# Reading a nanobody interface on 6-carboxy-5,6,7,8-tetrahydropterin synthase

The target, bacterial 6-carboxy-5,6,7,8-tetrahydropterin synthase: MFKITVQKNFSASHIIRGYPGECGRLHGHNWKVKVVVKTEKLDRYGMAIDFKEISEILNDIIEKVDHYHLNDIPPFDKEQPTAENIAKFFYDEVKQRLSGREGVEIDFVEIWETEKYSAIYQEL

The starting nanobody: EVQLVESGGGLVQPGRSLTLSCAASGFTISNFFLGWYRQAPGKQRELVAAILGRHTSYADSVKGRFTISRDNAKNSIYLQMNSLRPEDTALYYCAASGFDTGEEYWGQGTQVTVSS

The site combines target strands, including S11 to I15 and H27 to N30, with loops carrying R25, L26 and H67 to H69, and a helical residue, D72. The binder's CDR2 lies against the H67 loop, CDR1 and CDR3 meet the strands, and framework residues Y37 and L47 rest on target L26. Numbering is sequential along each chain, not an antibody scheme. All structures and binding changes here are computed predictions, not measurements.

## CDR2 and the target's H67 loop

The first design makes the edit G53D, at a glycine that only grazes target H67. It is predicted to be neutral for binding. The aspartate rests against H67, while binder Y37 loses its packing on target L26. The changes may offset each other, and glycine stays.

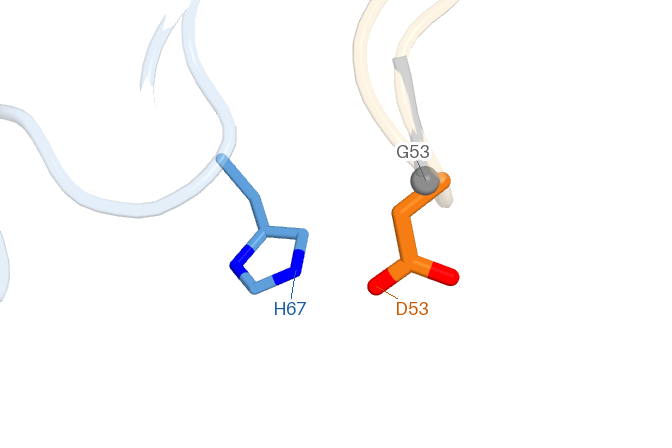
G53D beside target H67, with the old side chain gray, the new one orange and target residues blue. Dashes in these pictures mark polar contacts in a single prediction; some don't hold up in repeat predictions, and the text doesn't count them.

L52F enlarges a leucine that leans on target H67. In terms of predicted binding, this is neither a gain nor a loss. The ring keeps H67 and reaches target S11, but that extra surface seems to be worth little, and the edit is set aside.

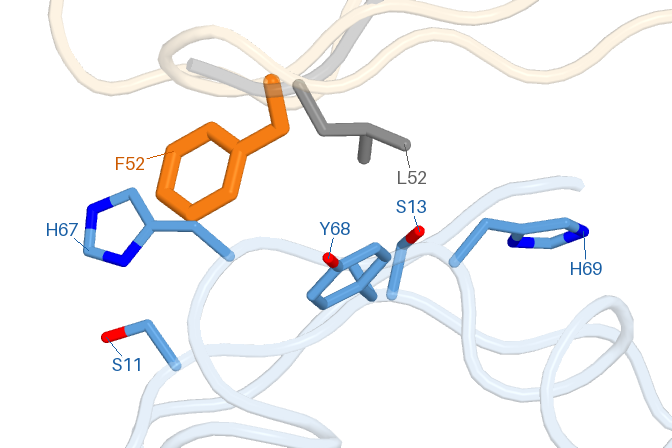
L52F with target S11, S13, H67, Y68 and H69.

L52V instead shortens that leucine beside target H67. This variant is expected to bind more tightly than the start, and it becomes the best design so far. Valine touches target S13, H67, Y68 and H69. Binder H55 gains hydrogen bonds to target Y68 and the H67 backbone, and binder A50 takes up packing on target L26 as Y37 gives it up. A compact, branched side chain probably lets CDR2 settle closer.

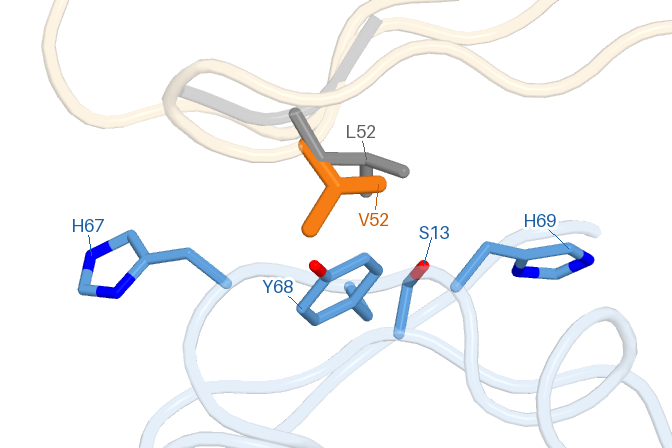
L52V with target S13, H67, Y68 and H69.

With V52 in place, the next design repeats G53D, where glycine still just brushes target H67. Its computed binding is judged equivalent to that of the best design so far. Aspartate again meets H67 and binder F33 reaches target L26, but V52 leaves target S13. It looks like an even trade, and G53 remains.

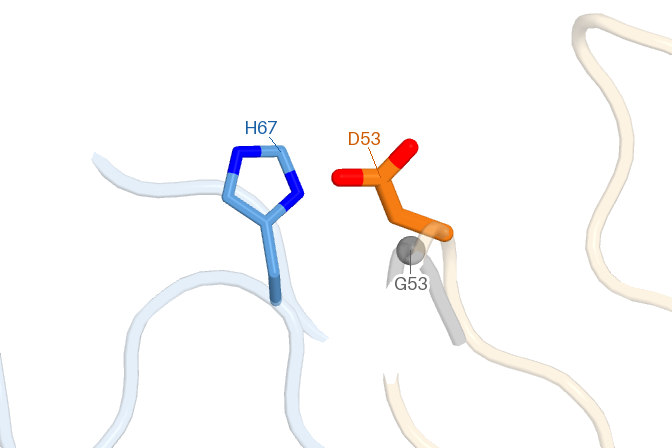
G53D beside target H67.

## CDR3 and CDR1 over the strands

F99Q puts an amide in place of a CDR3 ring lying on target S11 and N30. Applied to this binder, it is predicted to be neutral. Glutamine hydrogen-bonds to S11, while binder F33 and L47 lose contact with target A12 and L26, respectively. The polar bond may compensate for lost packing. F99 is retained.

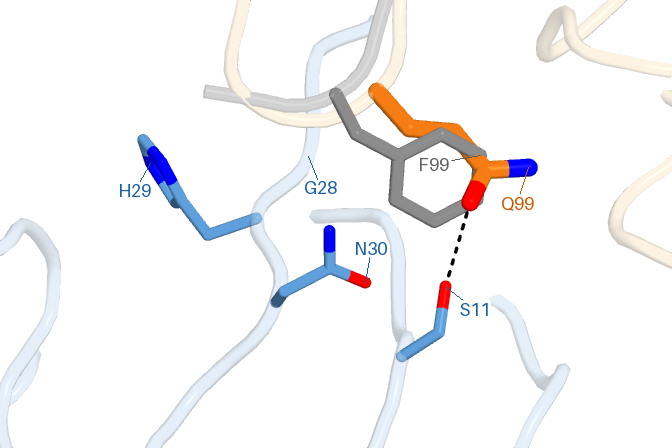
F99Q with target S11, G28, H29 and N30.

F33A removes a CDR1 ring that covers target A12, S13, H27 and G28. For modelled binding, this improves on the best design so far, and it is carried forward. Alanine touches target L26, and binder F99 trades target N30 for A12 and G28, although V52 loses target S13. Since F99 takes over surface that F33 had covered, the rings may have been competing for room.

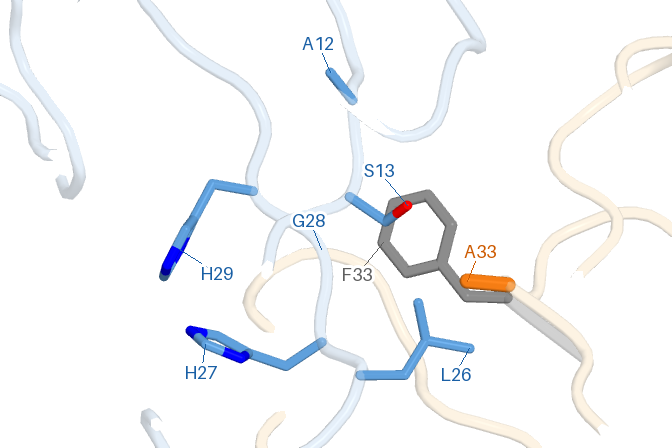
F33A with target A12, S13 and L26 to H29.

## Hydrogen bonds to the target backbone

H55Y replaces the CDR2 histidine that lies against target Y68 and hydrogen-bonds to both it and the H67 backbone. This variant is expected to bind far less tightly than the best design so far and is dropped. It cannot be placed reliably on the target, so there are no new contacts to read. Tyrosine's longer reach plausibly cannot reproduce the histidine's bonding geometry.

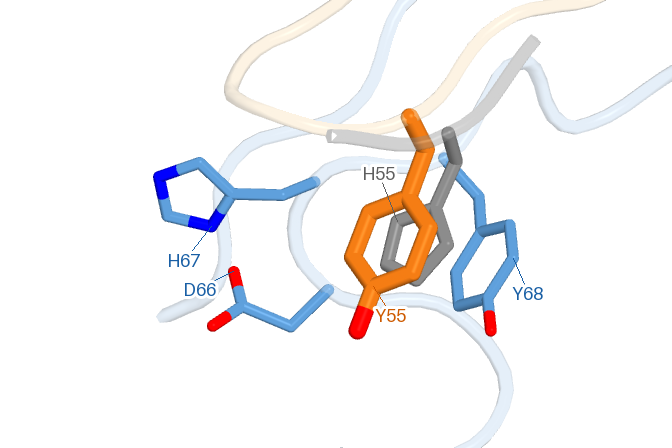
H55Y with target D66, H67 and Y68.

S97G removes a CDR3 side chain that hydrogen-bonds to the backbone of target L26. Its computed binding is judged better, making this the best design so far. Glycine only skims target L26 and H27, but neighbouring G98 now forms a main-chain hydrogen bond with target G28. Binder Y37 regains its packing on L26, and S57 exchanges its hydrogen bond to target D72 for packing. Glycine's flexibility probably helps CDR3 align with the strand.

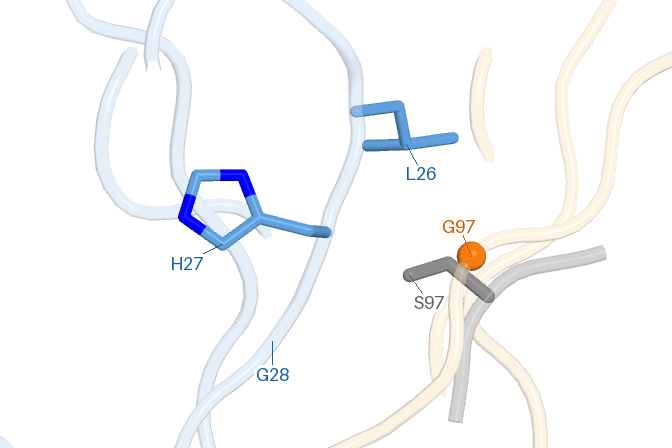
S97G with target L26, H27 and G28.

G98D adds a carboxylate to the glycine now paired with the backbone of target G28. The edit is predicted to be severely detrimental to binding, and G98 stays. No dependable bound arrangement emerges. The close backbone approach may leave no room for a side chain, especially a charged one.

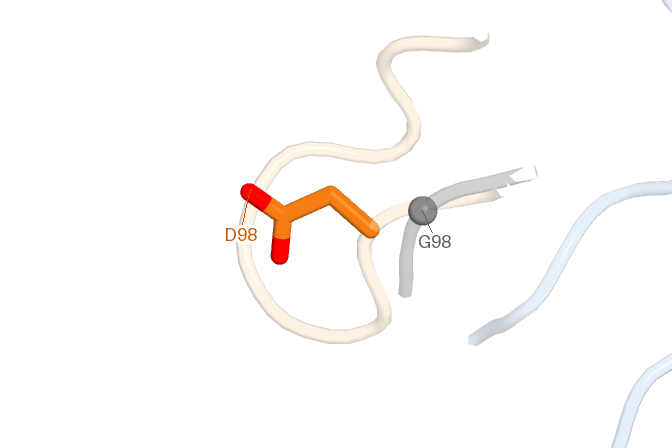
G98D, with no target residue close enough to be drawn.

## The margins near target D72 and L26

Y58R changes a CDR2 tyrosine in glancing contact with target D72. Predicted binding neither gains nor loses, so tyrosine is kept. Arginine remains just as marginal and forms no salt bridge, though binder S57 recovers its hydrogen bond to D72. The position seems too peripheral for complementary charge to help.

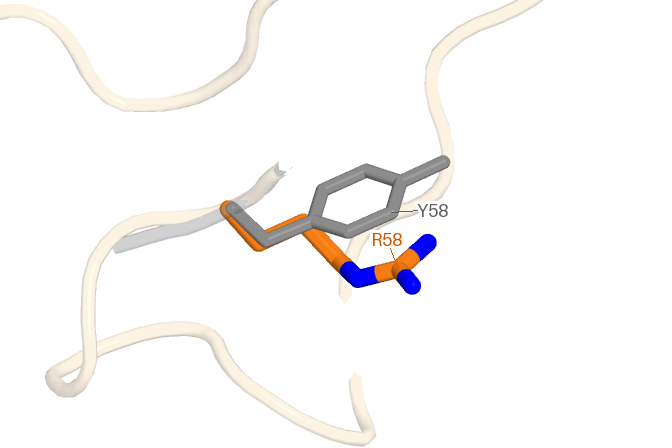
Y58R, with no target residue near enough to be shown.

L34D puts a charge on a CDR1 position that scarcely reaches target L26. The variant is expected to bind about as tightly as the best design so far and is not adopted. Aspartate also hardly meets L26. Binder Y37 loses its packing there, and S57 switches to hydrogen bonding with target D72. Side chain 34 probably contributes little to the interface.

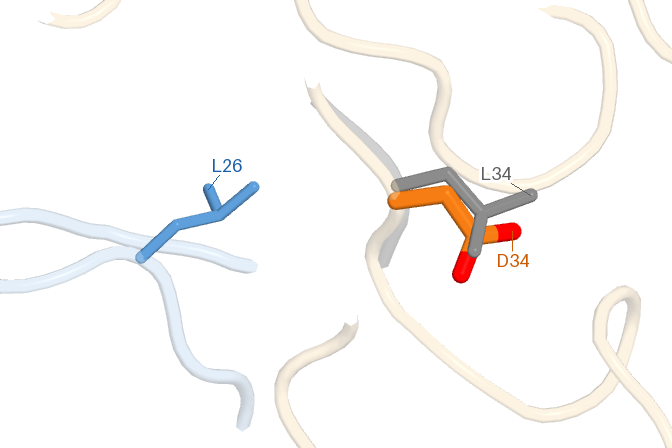
L34D beside target L26.

## Packing against the target loops

V52R puts a long cation in place of the valine nestled against target H67, Y68 and H69. Its computed binding is judged far worse, and valine stays. The modelled complex is too uncertain to give contacts. Because phenylalanine was tolerated here earlier, bulk alone is an unlikely explanation, and burying a charge may be the larger cost.

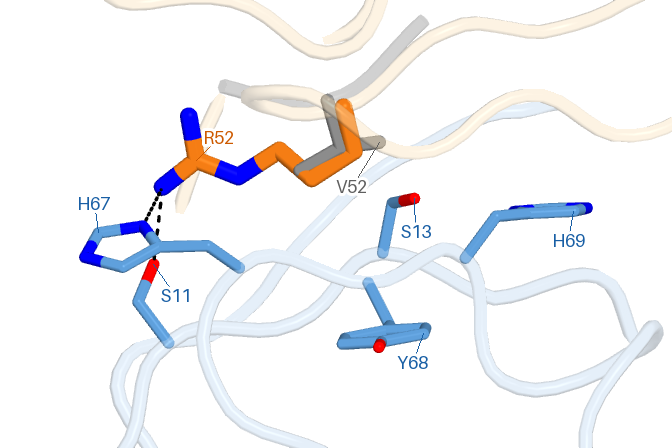
V52R with target S11, S13, H67, Y68 and H69.

A33L enlarges the alanine that touches target L26. Applied to this binder, it is predicted to be strongly detrimental and is discarded. Leucine reaches target S13, L26 and H27, but the main-chain bond between binder G98 and target G28 disappears, as does the packing of binder E104 on target R25. As with phenylalanine, bulk here appears to gain local contacts at the expense of CDR3.

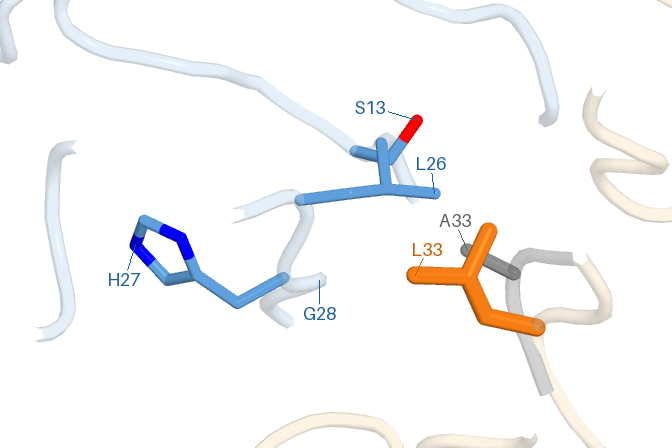
A33L with target S13, L26, H27 and G28.

## CDR3 along target G28 to N30

F99I replaces the ring that now spans target S11, A12, G28 and H29. In predicted binding it is a step backward, so F99 remains. Isoleucine holds only G28 and H29. Glutamine, tolerated in an earlier background, still reached S11, which suggests that reach matters more here than hydrophobicity alone.

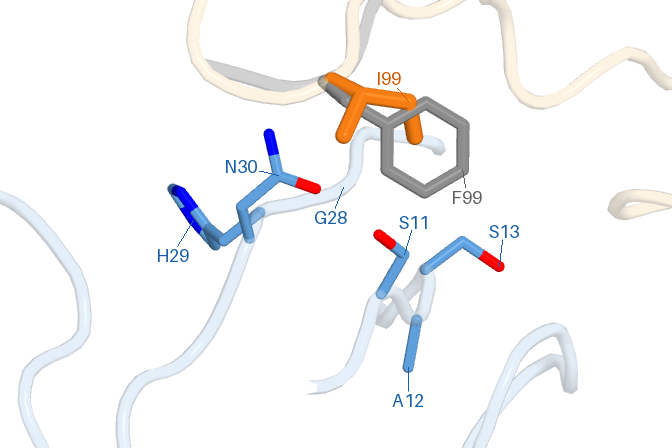
F99I with target S11 to S13 and G28 to N30.

D100Y replaces an aspartate that rests on target H29 and hydrogen-bonds to H29, N30 and the backbones of G28 and N30. This variant is expected to bind much less tightly than the best design so far and is not kept. Tyrosine merely brushes G28 and N30, presumably because its ring cannot fit the polar network that the short carboxylate makes.

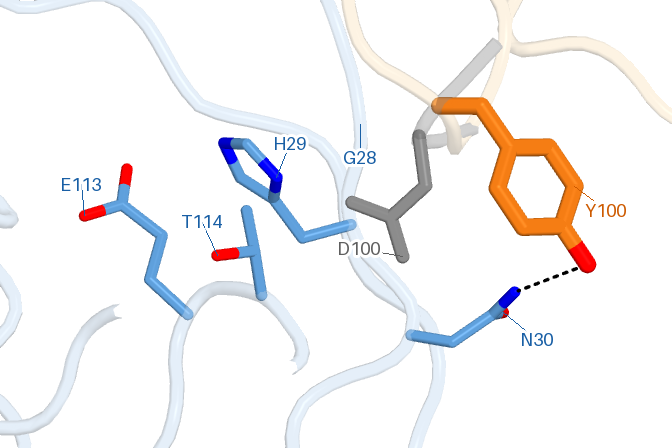
D100Y with target G28, H29, N30, E113 and T114.

D100L swaps the same aspartate, bonded along target G28 to N30, for a nonpolar residue of similar shape. Its computed binding is judged worse, and D100 stays. Leucine makes no persistent target contact, and binder L47 leaves target I15. Both replacements point to lost hydrogen bonds as the cost, with tyrosine's bulk perhaps adding to it.

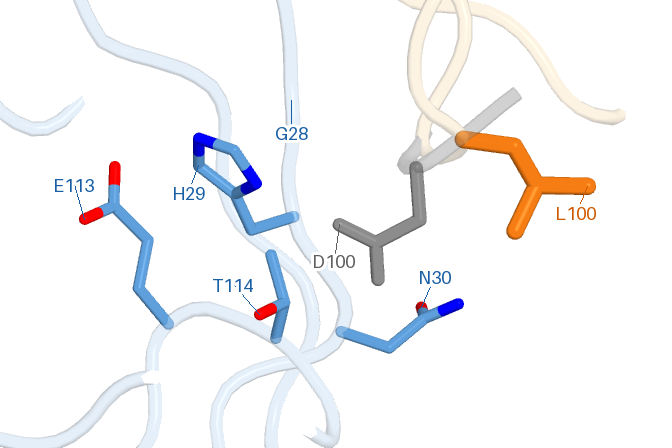
D100L with target G28, H29, N30, E113 and T114.

## The interface as a whole

The best design overall carries F33A, L52V and S97G. It is predicted to bind far better than the start, with moderate confidence in the modelled interface.

Its sequence: EVQLVESGGGLVQPGRSLTLSCAASGFTISNFALGWYRQAPGKQRELVAAIVGRHTSYADSVKGRFTISRDNAKNSIYLQMNSLRPEDTALYYCAAGGFDTGEEYWGQGTQVTVSS

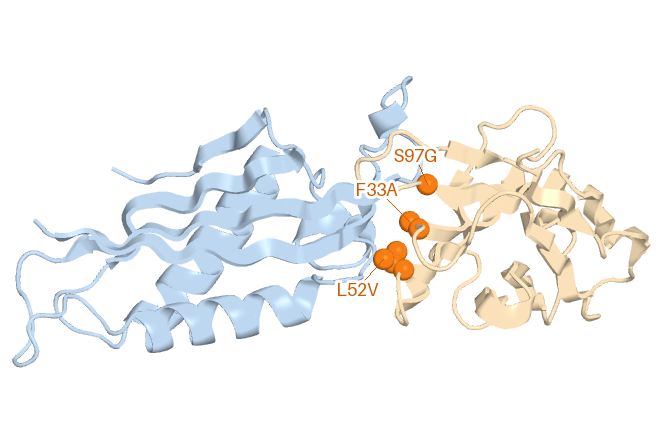
The whole final complex, with the target pale blue, the binder pale orange and side chains that differ from the start as orange spheres.

The predictions favor a binder whose CDR3 lies close along target G28 to N30. That means glycines at 97 and 98, a side chain at 99 that reaches target S11, a hydrogen-bonding aspartate at 100, and a small residue at CDR1 position 33 to leave room. Against the target's H67 loop, they favor compact valine at 52 and histidine at 55. Binder Y37 on target L26, L47 on target I15 and H69, and the E104 salt bridge to target R25 also support the modelled interface, though no edit tests them.

Adding charge at binder positions 34, 53 or 58 brings no predicted benefit. The changes to avoid, by these predictions, are bulk at 33, arginine at 52, tyrosine at 55, aspartate at 98, isoleucine at 99 and an aromatic or aliphatic residue at 100.